The binder covered a patch of an Enterobacteriaceae integrase DNA-binding domain-containing protein made up of a lysine-rich loop, one side of a short helix and a strand bearing an exposed phenylalanine, with two arginines nearby. The binder was a 113-residue nanobody, whose three variable loops are called CDR1, CDR2 and CDR3. All structures and binding effects described here were predicted by computation, not measured.

Target: MGPTTKGPKTEGPKMAKIAKKLTDTEIKSTKPADKEINLFDGDGLILRIAPLSKRGKKNWYFRYAVPVTKKRTKVSLGTYPHLTLARARALRDEYLSLLANGIDPDLLPVD

Starting nanobody: QVQLVESGGGLVQPGRSLRLSCAASGYDGIFGNMAWYRQAPGKQRELVASITFNGGTNYADSVKGRFTISRDNGKNTVYLQMNSLKPEDTAVYYCNVPGSDYWGQGTQVTVSS

In silico complex, binder last:
């Protein structure tokens, strides 16, 4: 048996597991470090916490595959706490809908 | 690209301990959340434990009190200390960054007398 063979994933993670999502408490309590920290909410939503050298700014990003090229990219959604977790999730959901219709969110104006 | 590499699996007798490690490479930054999942033969993959950047932990009921997840943020590494191992803990253990599609290849843990 060669090193490339392992049991394939069957149904994928969505079918049988509990995804951990961010909470406001987790976001507020996460202190900046010497390197950036990425907090993942799922379905492409990421909160990036800048290093201490950049004063720990907290910015929302949406990471996705461009519909035509399939290359992974990301777009900035706004800063925390001005853009709240709930609002960031709403934007992520809008962008997921655009992607489902073959539309690249980066080609649309934010707001 | 980002790779998660698990280690520390093996064959052990019931009641013994193992410590799993997962190291990330190809990523310039710190993952905020990290987790261990497991999949036994014929079963669906299940969450075992997760840890936040601040050290907040969550455990599956079946492992509470026996397993401890911990992390080293300086190395972008997560650990699973598995004590009092039982045959039902036999599975492939996977490292994951929750909310992402980053998964390790897995490490086999077999608990048998």
């Amino acid at each position: 048996m060669g090193p490339t063979t392992k049991g394939p994933k069957t149904e994928g993670p969505k079918m049988a597991k509990i995804a951990k999502k961010l909470t406001d408490t987790e976001i507020k309590s996460t202190k900046p470090a010497d390197k950036e920290i990425n907090l993942f909410d799922g379905d492409g939503l990421i909160l990036r916490i800048a290093p201490l050298s950049k004063r720990g700014k907290k910015n929302w990003y949406f990471r996705y595959a461009v519909p035509v090229t399939k290359k992974r990219t990301k777009v900035s959604l706004g800063t925390y706490p001005h853009l709240t977790l709930a609002r960031a999730r709403a934007l992520r959901d809008e962008y997921l809908s655009l992607l489902a219709n073959g539309i690249d969110p980066d080609l649309l104006p934010v707001d | 690209q980002v790779q998660l590499v698990e280690s520390g699996g093996g064959l052990v007798q019931p009641g013994r301990s193992l410590r799993l490690s997962c190291a990330a490479s190809g990523y310039d930054g710190i993952f905020g959340n990290m987790a261990w999942y497991r999949q036994a033969p014929g079963k669906q993959r299940e969450l075992v434990a997760s840890i936040t950047f601040n050290g907040g932990t969550n455990y599956a009921d079946s492992v509470k009190g026996r397993f401890t997840i911990s992390r080293d943020n300086g190395k972008n590494t997560v650990y699973l200390q598995m004590n009092s191992l039982k045959p039902e803990d036999t599975a492939v253990y996977y490292c994951n960054v929750p909310g992402s599609d980053y998964w390790g290849q897995g490490t086999q843990v077999t608990v048998s007398s």

At the start, CDR1 ran alongside the target strand, making backbone hydrogen bonds to target E36 and N38. Binder F31, V97 and S100 gathered around target F40, while CDR2 reached target S29, T30 and I37. A script chose the substitutions, all in the nanobody, and made each mutant from the best design so far, called the parent.

## Mutant 1: G32→R/Y102→E

G32 in CDR1 shared a backbone hydrogen bond with target N38, and Y102 in CDR3 grazed target F40 and R63. Benchmarked against the parent, the mutant ranked far lower for predicted binding. It could not be placed reliably on the target, leaving unclear which new charge was at fault.

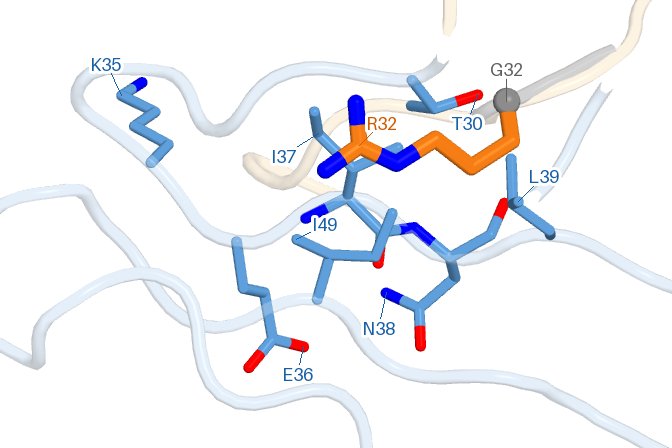
G32→R laid onto the parent's pose near target I37, N38 and L39, with the old side chain gray, the new one orange and target residues blue. The close-ups each come from a single predicted structure, whose polar contacts are dashed; the text follows the consensus of the predictions, so the two can differ.

## Mutant 2: S50→N/G99→P

S50 in CDR2 lightly touched target K20, while G99 in CDR3 skimmed target F40 through D43. The model suggested that the pair left affinity lower than before. No dependable pose emerged. Proline may have constrained CDR3 unfavorably, but its effect was not isolated.

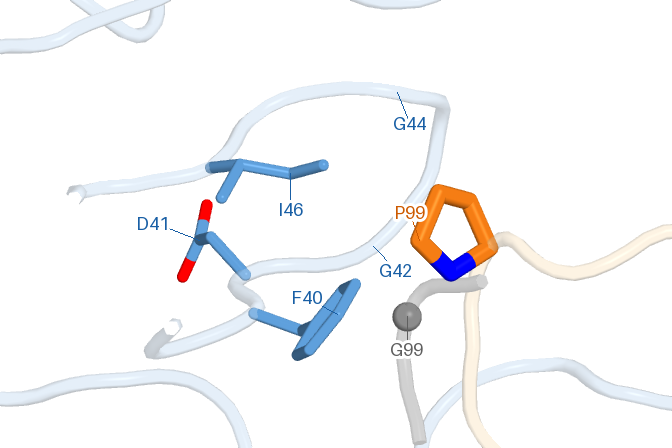
G99→P beside target F40, D41 and G42.

## Mutant 3: Y27→F/G32→M

Both CDR1 residues hydrogen-bonded to target N38, with Y27 also resting against it. When the substitutions were introduced, predicted binding held about steady, and the parent was kept.

The pose shifted: M32 lay against target F40, F27 found no lasting partner, and binder I30 lost its backbone bond to target E36. New hydrophobic contact may have offset the lost hydrogen bonds.

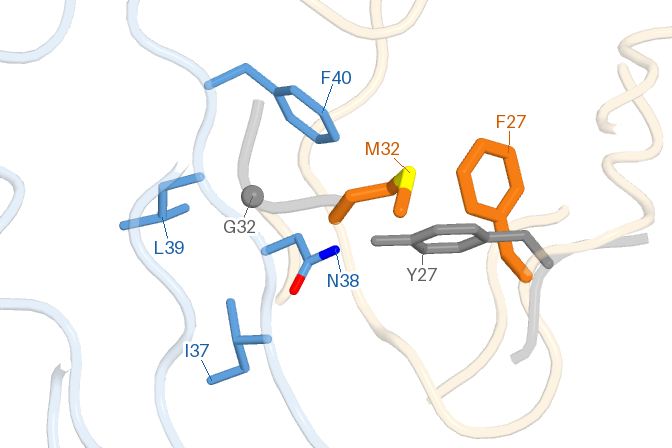
Y27→F/G32→M along target I37, N38, L39 and F40.

## Mutant 4: I30→N/G99→F

I30 in CDR1 leaned on target K35 and I37 and paired with the backbone of target E36 and N38. G99 hardly reached the surface. Predicted binding surpassed that of the parent, and this mutant took its place.

In a shifted pose, F99 contacted target A19, K20, K21, F40, D41 and G42, adding a backbone bond to the last. Binder framework residues Y37 and R45 also met the lysine-rich loop. N30 kept the backbone pairing but gave up target K35, so the likelier source of the gain was the new ring bridging loop and strand.

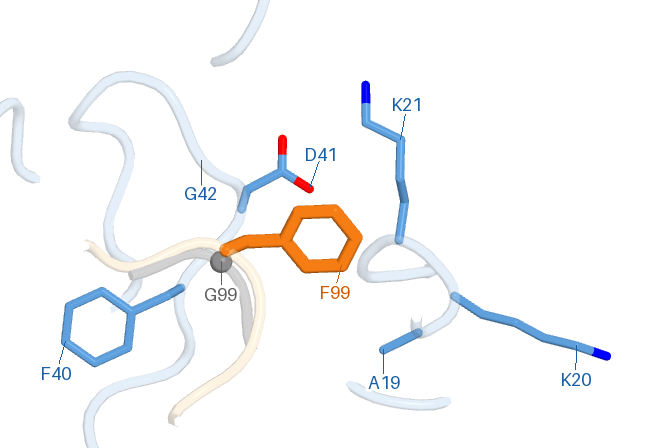
G99→F among target A19, K20, K21, F40, D41 and G42.

## Mutant 5: D28→L/S100→I

D28 in CDR1 formed a salt bridge with target K35, and S100 in CDR3 sat against target F40. The mutant ranked far below the parent for predicted binding and had no trustworthy pose. Leucine cannot form that salt bridge, and branched isoleucine may have crowded target F40.

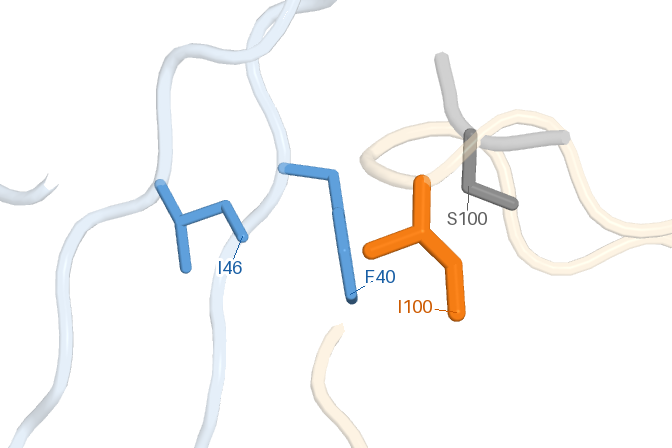
S100→I overlaid on the parent's pose near target F40 and I46.

## Mutant 6: G32→Y/D101→E

G32 offered only its backbone bond to target N38, and D101 in CDR3 just brushed target R72. The model put affinity higher than before, and both substitutions were carried forward.

Y32 kept the backbone bond, nestled among target L22, E26, T30, I37 and L39, and hydrogen-bonded to that glutamate. Tyrosine suits such a site, with a ring for the nonpolar walls and a hydroxyl for the acid. E101, one carbon longer than aspartate, formed salt bridges with target R63 and R72. Together these apparently outweighed CDR2 contacts lost at target S29 and T30.

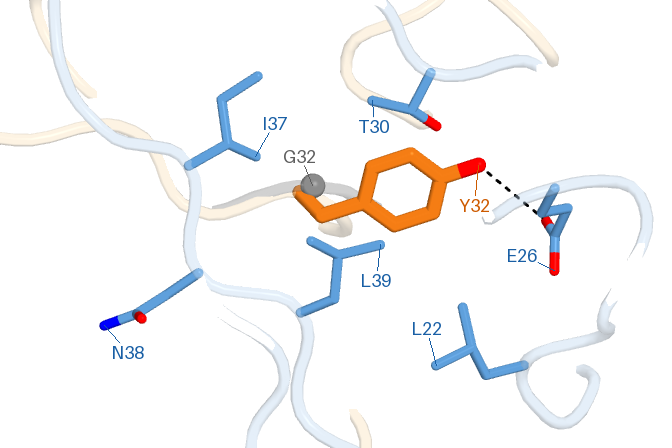
G32→Y among target L22, E26, T30, I37 and L39.

## Mutant 7: Y32→S/N33→E

Y32 filled the pocket between the target's helix and strand, while its neighbor N33 grazed target K20. With these substitutions, modelled binding declined sharply.

S32 retained only target L39 and the backbone bond to target N38. E33 formed no salt bridge with target K20, and framework contacts with the loop were lost. Emptying the pocket probably contributed much of the drop.

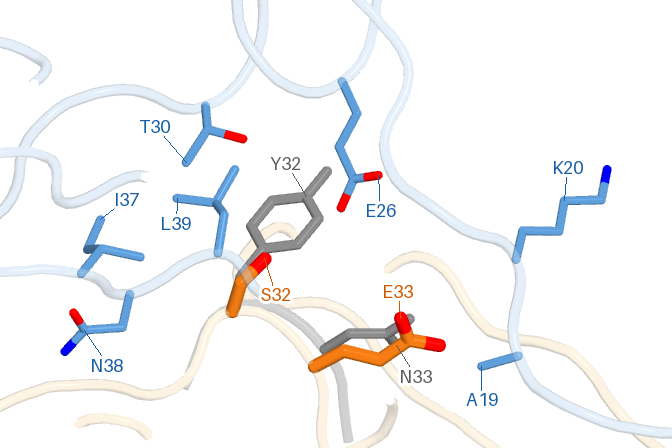
Y32→S/N33→E near target A19, K20, E26, N38 and L39.

## Mutant 8: G29→H/N30→V

G29 in CDR1 skirted target K35 and E36, while N30 hydrogen-bonded to target E36 and N38 and touched target I37. Predicted binding trailed the parent's by a wide margin, with no reliable placement. Glycine allows backbone angles that other residues resist, and CDR1 may have needed that freedom.

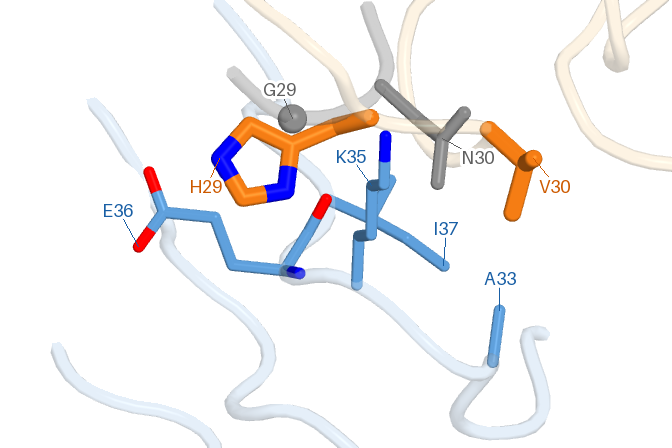
G29→H/N30→V superimposed on the parent's pose beside target K35, E36 and I37.

## Mutant 9: F53→V/N58→R

In CDR2, F53 rested on target A33 and I37, and N58 made glancing contact with target K20. Compared with the parent, the mutant ranked far lower for computed binding.

V53 held target I37 but not A33. R58 hydrogen-bonded to the backbone of target I18, while the pose shifted and binder Y37 lost that residue. Either the missing ring or the repositioning could have been responsible.

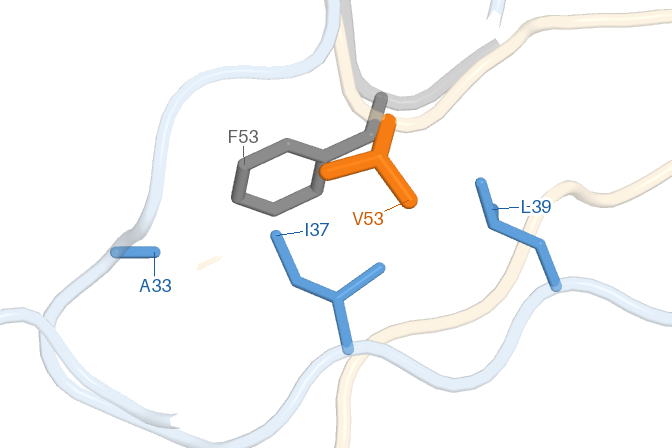
F53→V near target A33, I37 and L39.

## Mutant 10: F31→N/Y32→M

F31 lay against target F40, and Y32 occupied the pocket beside target E26. The model suggested that replacing both left affinity far lower, and it settled on no convincing pose. Losing two adjacent rings plausibly loosened CDR1 on both sides of the target strand.

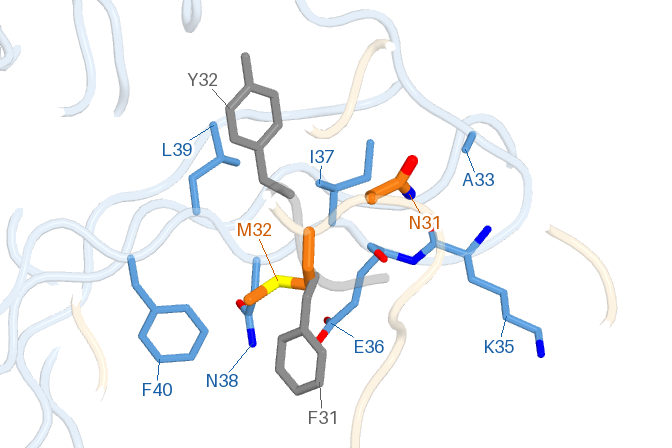
F31→N/Y32→M laid onto the parent's pose along target I37 through F40.

## Mutant 11: P98→T/F99→Y

P98 in CDR3 touched target A19, and F99 spanned the target's loop and strand. When both were replaced, predicted binding declined.

Y99 preserved most of the phenylalanine's contacts, but neither new residue held target A19, and binder Y37 lost target I18. A looser CDR3 or a poorly accommodated hydroxyl could explain this retreat from the loop.

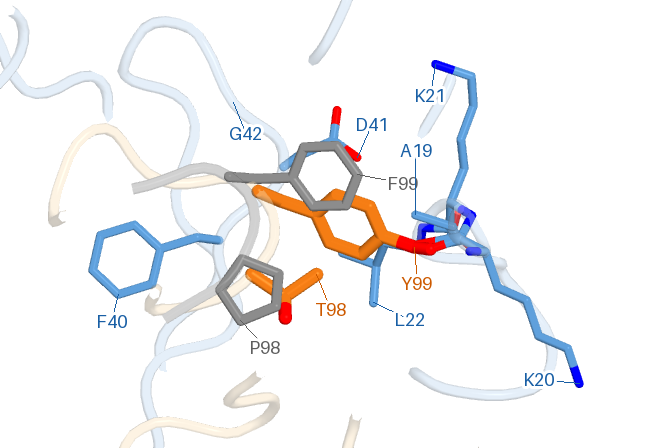
P98→T/F99→Y near target A19, K20, K21 and F40.

## Mutant 12: P98→R/S100→A

P98 and S100 flanked binder F99, contacting target A19 and F40 respectively. Computed binding fell far behind the parent's, and the bound arrangement was uncertain. Arginine removed proline's rigidity and brought positive charge near the target's lysines, either of which might have hurt, though alanine could not be cleared.

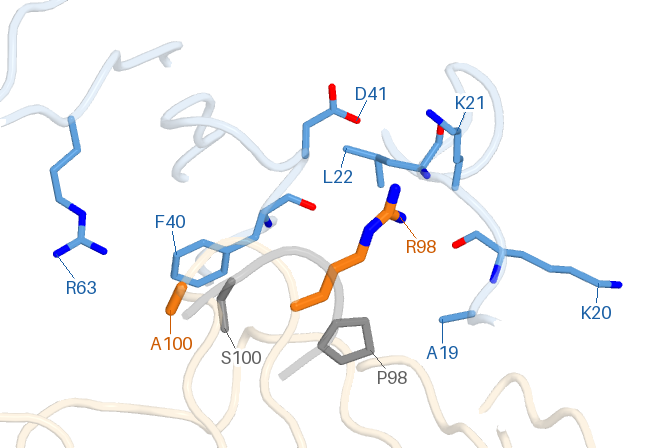
P98→R/S100→A overlaid on the parent's pose near target A19, K20, K21 and F40.

## Mutant 13: N30→I/F53→Y

N30 paired with the backbone of target E36 and N38 and touched target I37, while F53 contacted target A33 and I37. Benchmarked against the parent, the mutant ranked higher for predicted binding and became the new parent.

The restored I30 kept the pairing and regained target K35. Y53 stayed on target I37 without a new hydrogen bond, and binder N58 settled against target K20. Isoleucine lying along the lysine's hydrocarbon stem may have helped, but neither substitution was tested alone.

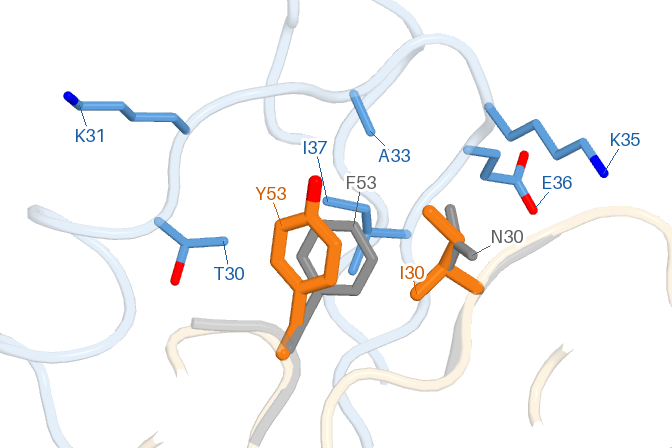
N30→I/F53→Y near target T30, A33, K35 and I37.

## Mutant 14: N54→G/E101→D

N54 in CDR2 hydrogen-bonded to target T30, and E101 paired with target R63 and R72. The model left affinity about where it was, so the parent stayed.

The hydrogen bond and both salt bridges disappeared, with D101 only brushing target T4. Such polar contacts may add little when water competes for them. This also hinted that tyrosine supplied most of the gain in mutant 6.

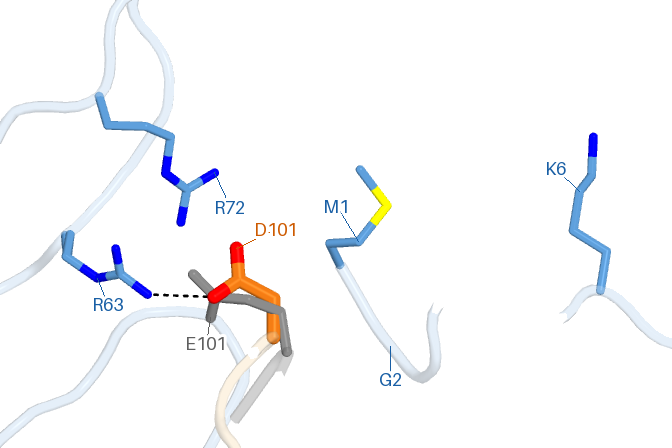
E101→D with target K6, R63 and R72.

## Mutant 15: G29→P/T52→A

G29 lay at the edge of target K35 and E36, and T52 in CDR2 scarcely met target E26. With the pair introduced, predicted binding declined steeply and no credible pose remained. Such faint contacts did not explain the loss, although it fitted mutant 8 in suggesting that CDR1's shape depended on G29.

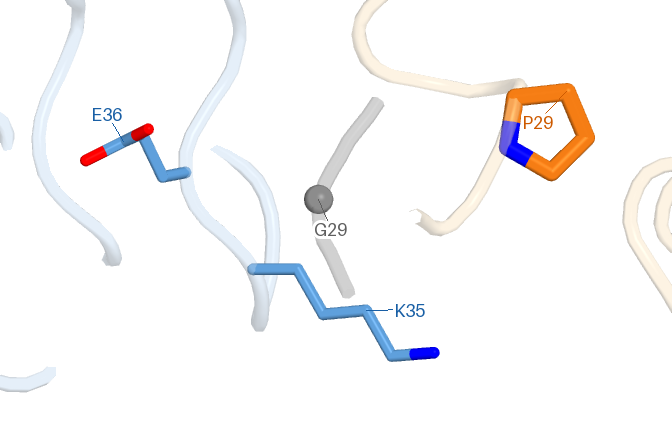
G29→P superimposed on the parent's pose beside target K35 and E36.

## Mutant 16: Y53→I/N58→G

Y53 leaned on target I37, and N58 on target K20. Modelled binding trailed that of the parent.

I53 still reached target I37, but binder Y32 no longer did, and G58 had no stable contact. As in mutant 9, a branched side chain may have been a poor substitute for a ring, though binder position 58 changed both times.

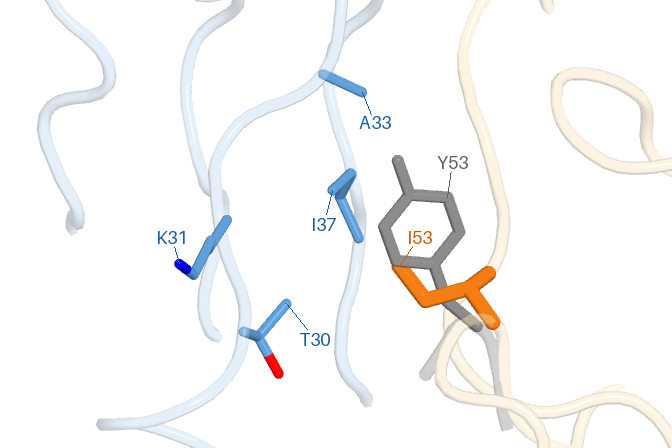
Y53→I near target T30, K31, A33 and I37.

## Mutant 17: Y32→G/P98→G

Y32 sat in its pocket, bonded to target E26, and P98 rested on target A19. The mutant ranked far below the parent for predicted binding.

G32 kept only the backbone bond to target N38, and G98 lost target A19. Binder N33 picked up target F40 as binder S100 let go of it. The rearrangement apparently could not make up for an empty pocket and a more flexible CDR3.

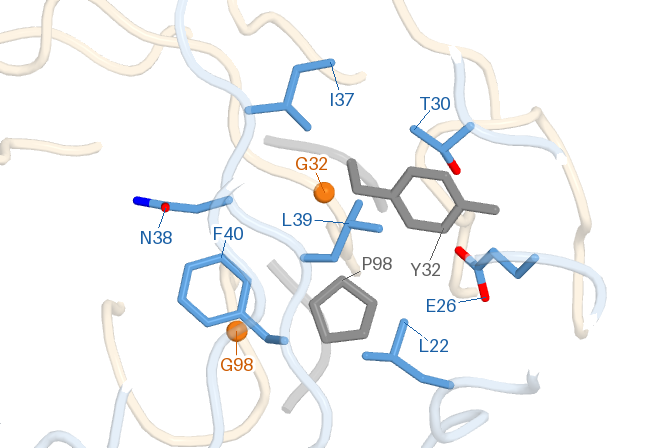
Y32→G/P98→G with target L22, E26, I37, L39 and F40.

## Mutant 18: F99→I/E101→W

F99 bridged target A19 through K21 and F40 through G42, while E101 engaged target R63 and R72. The model suggested that affinity ended up far lower than before.

The pose moved, and I99 contacted only target F40 and R63. W101 lay against target R63, Y64 and R72, while binder Y37 and L47 lost hydrogen bonds to the loop. Since the salt bridges had seemed dispensable, losing F99 was a likely cause, though tryptophan's bulk may have contributed.

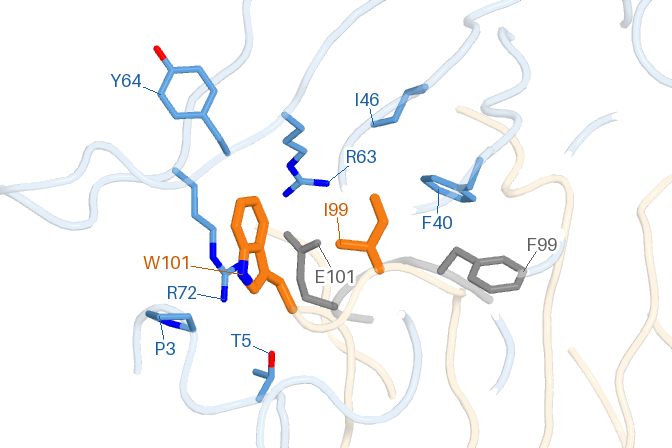
F99→I/E101→W near target F40, R63, Y64 and R72.

## Mutant 19: Y32→G/F99→G

Y32 joined the target's helix to its strand, and F99 joined its loop to that strand. When both reverted to glycine, predicted binding dropped heavily.

G32 kept its backbone bond, G99 merely skimmed the surface, and binder Y37 lost target I18 and A19. Backbone pairing and the remaining side chains seemed unable to compensate for the two rings.

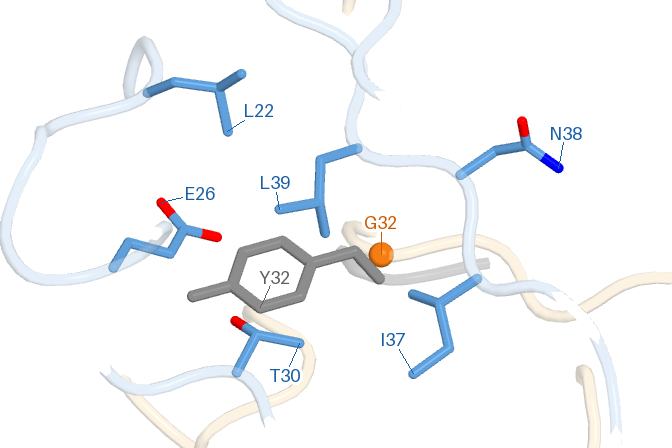
Y32→G among target L22, E26, T30, I37 and L39.

## What this target wants

The best design was mutant 13, carrying G32→Y/F53→Y/G99→F/D101→E relative to the start. Its predicted binding was far better than the starting nanobody's, and its interface was modelled with confidence.

Final nanobody: QVQLVESGGGLVQPGRSLRLSCAASGYDGIFYNMAWYRQAPGKQRELVASITYNGGTNYADSVKGRFTISRDNGKNTVYLQMNSLKPEDTAVYYCNVPFSEYWGQGTQVTVSS

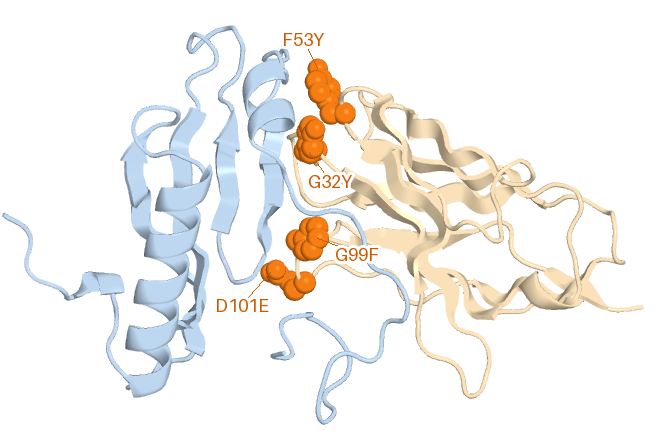
The final complex, with the target pale blue, the binder pale orange and side chains that differ from the start as orange spheres.

The predictions favored two aromatic anchors on the binder: tyrosine at 32, filling the pocket by target L22, I37 and L39 while bonding to target E26, and phenylalanine at 99, between the lysine-rich loop and target F40. Around them, CDR1 paired with the backbone of target E36 and N38, binder F31, V97, S100 and Y102 surrounded target F40, and framework Y37 and L47 held the loop.

Because substitutions came in pairs, the finer preferences were less certain. The predictions leaned toward isoleucine at binder position 30 and a ring at 53, both on target I37, and toward keeping binder D28 opposite target K35, with G29 and P98 probably shaping the loops. The polar contacts of binder N54 and E101 looked optional. The changes to avoid were shrinking either anchor, replacing the loop-shaping glycine or proline, and swapping the rings around target F40 for polar or charged side chains.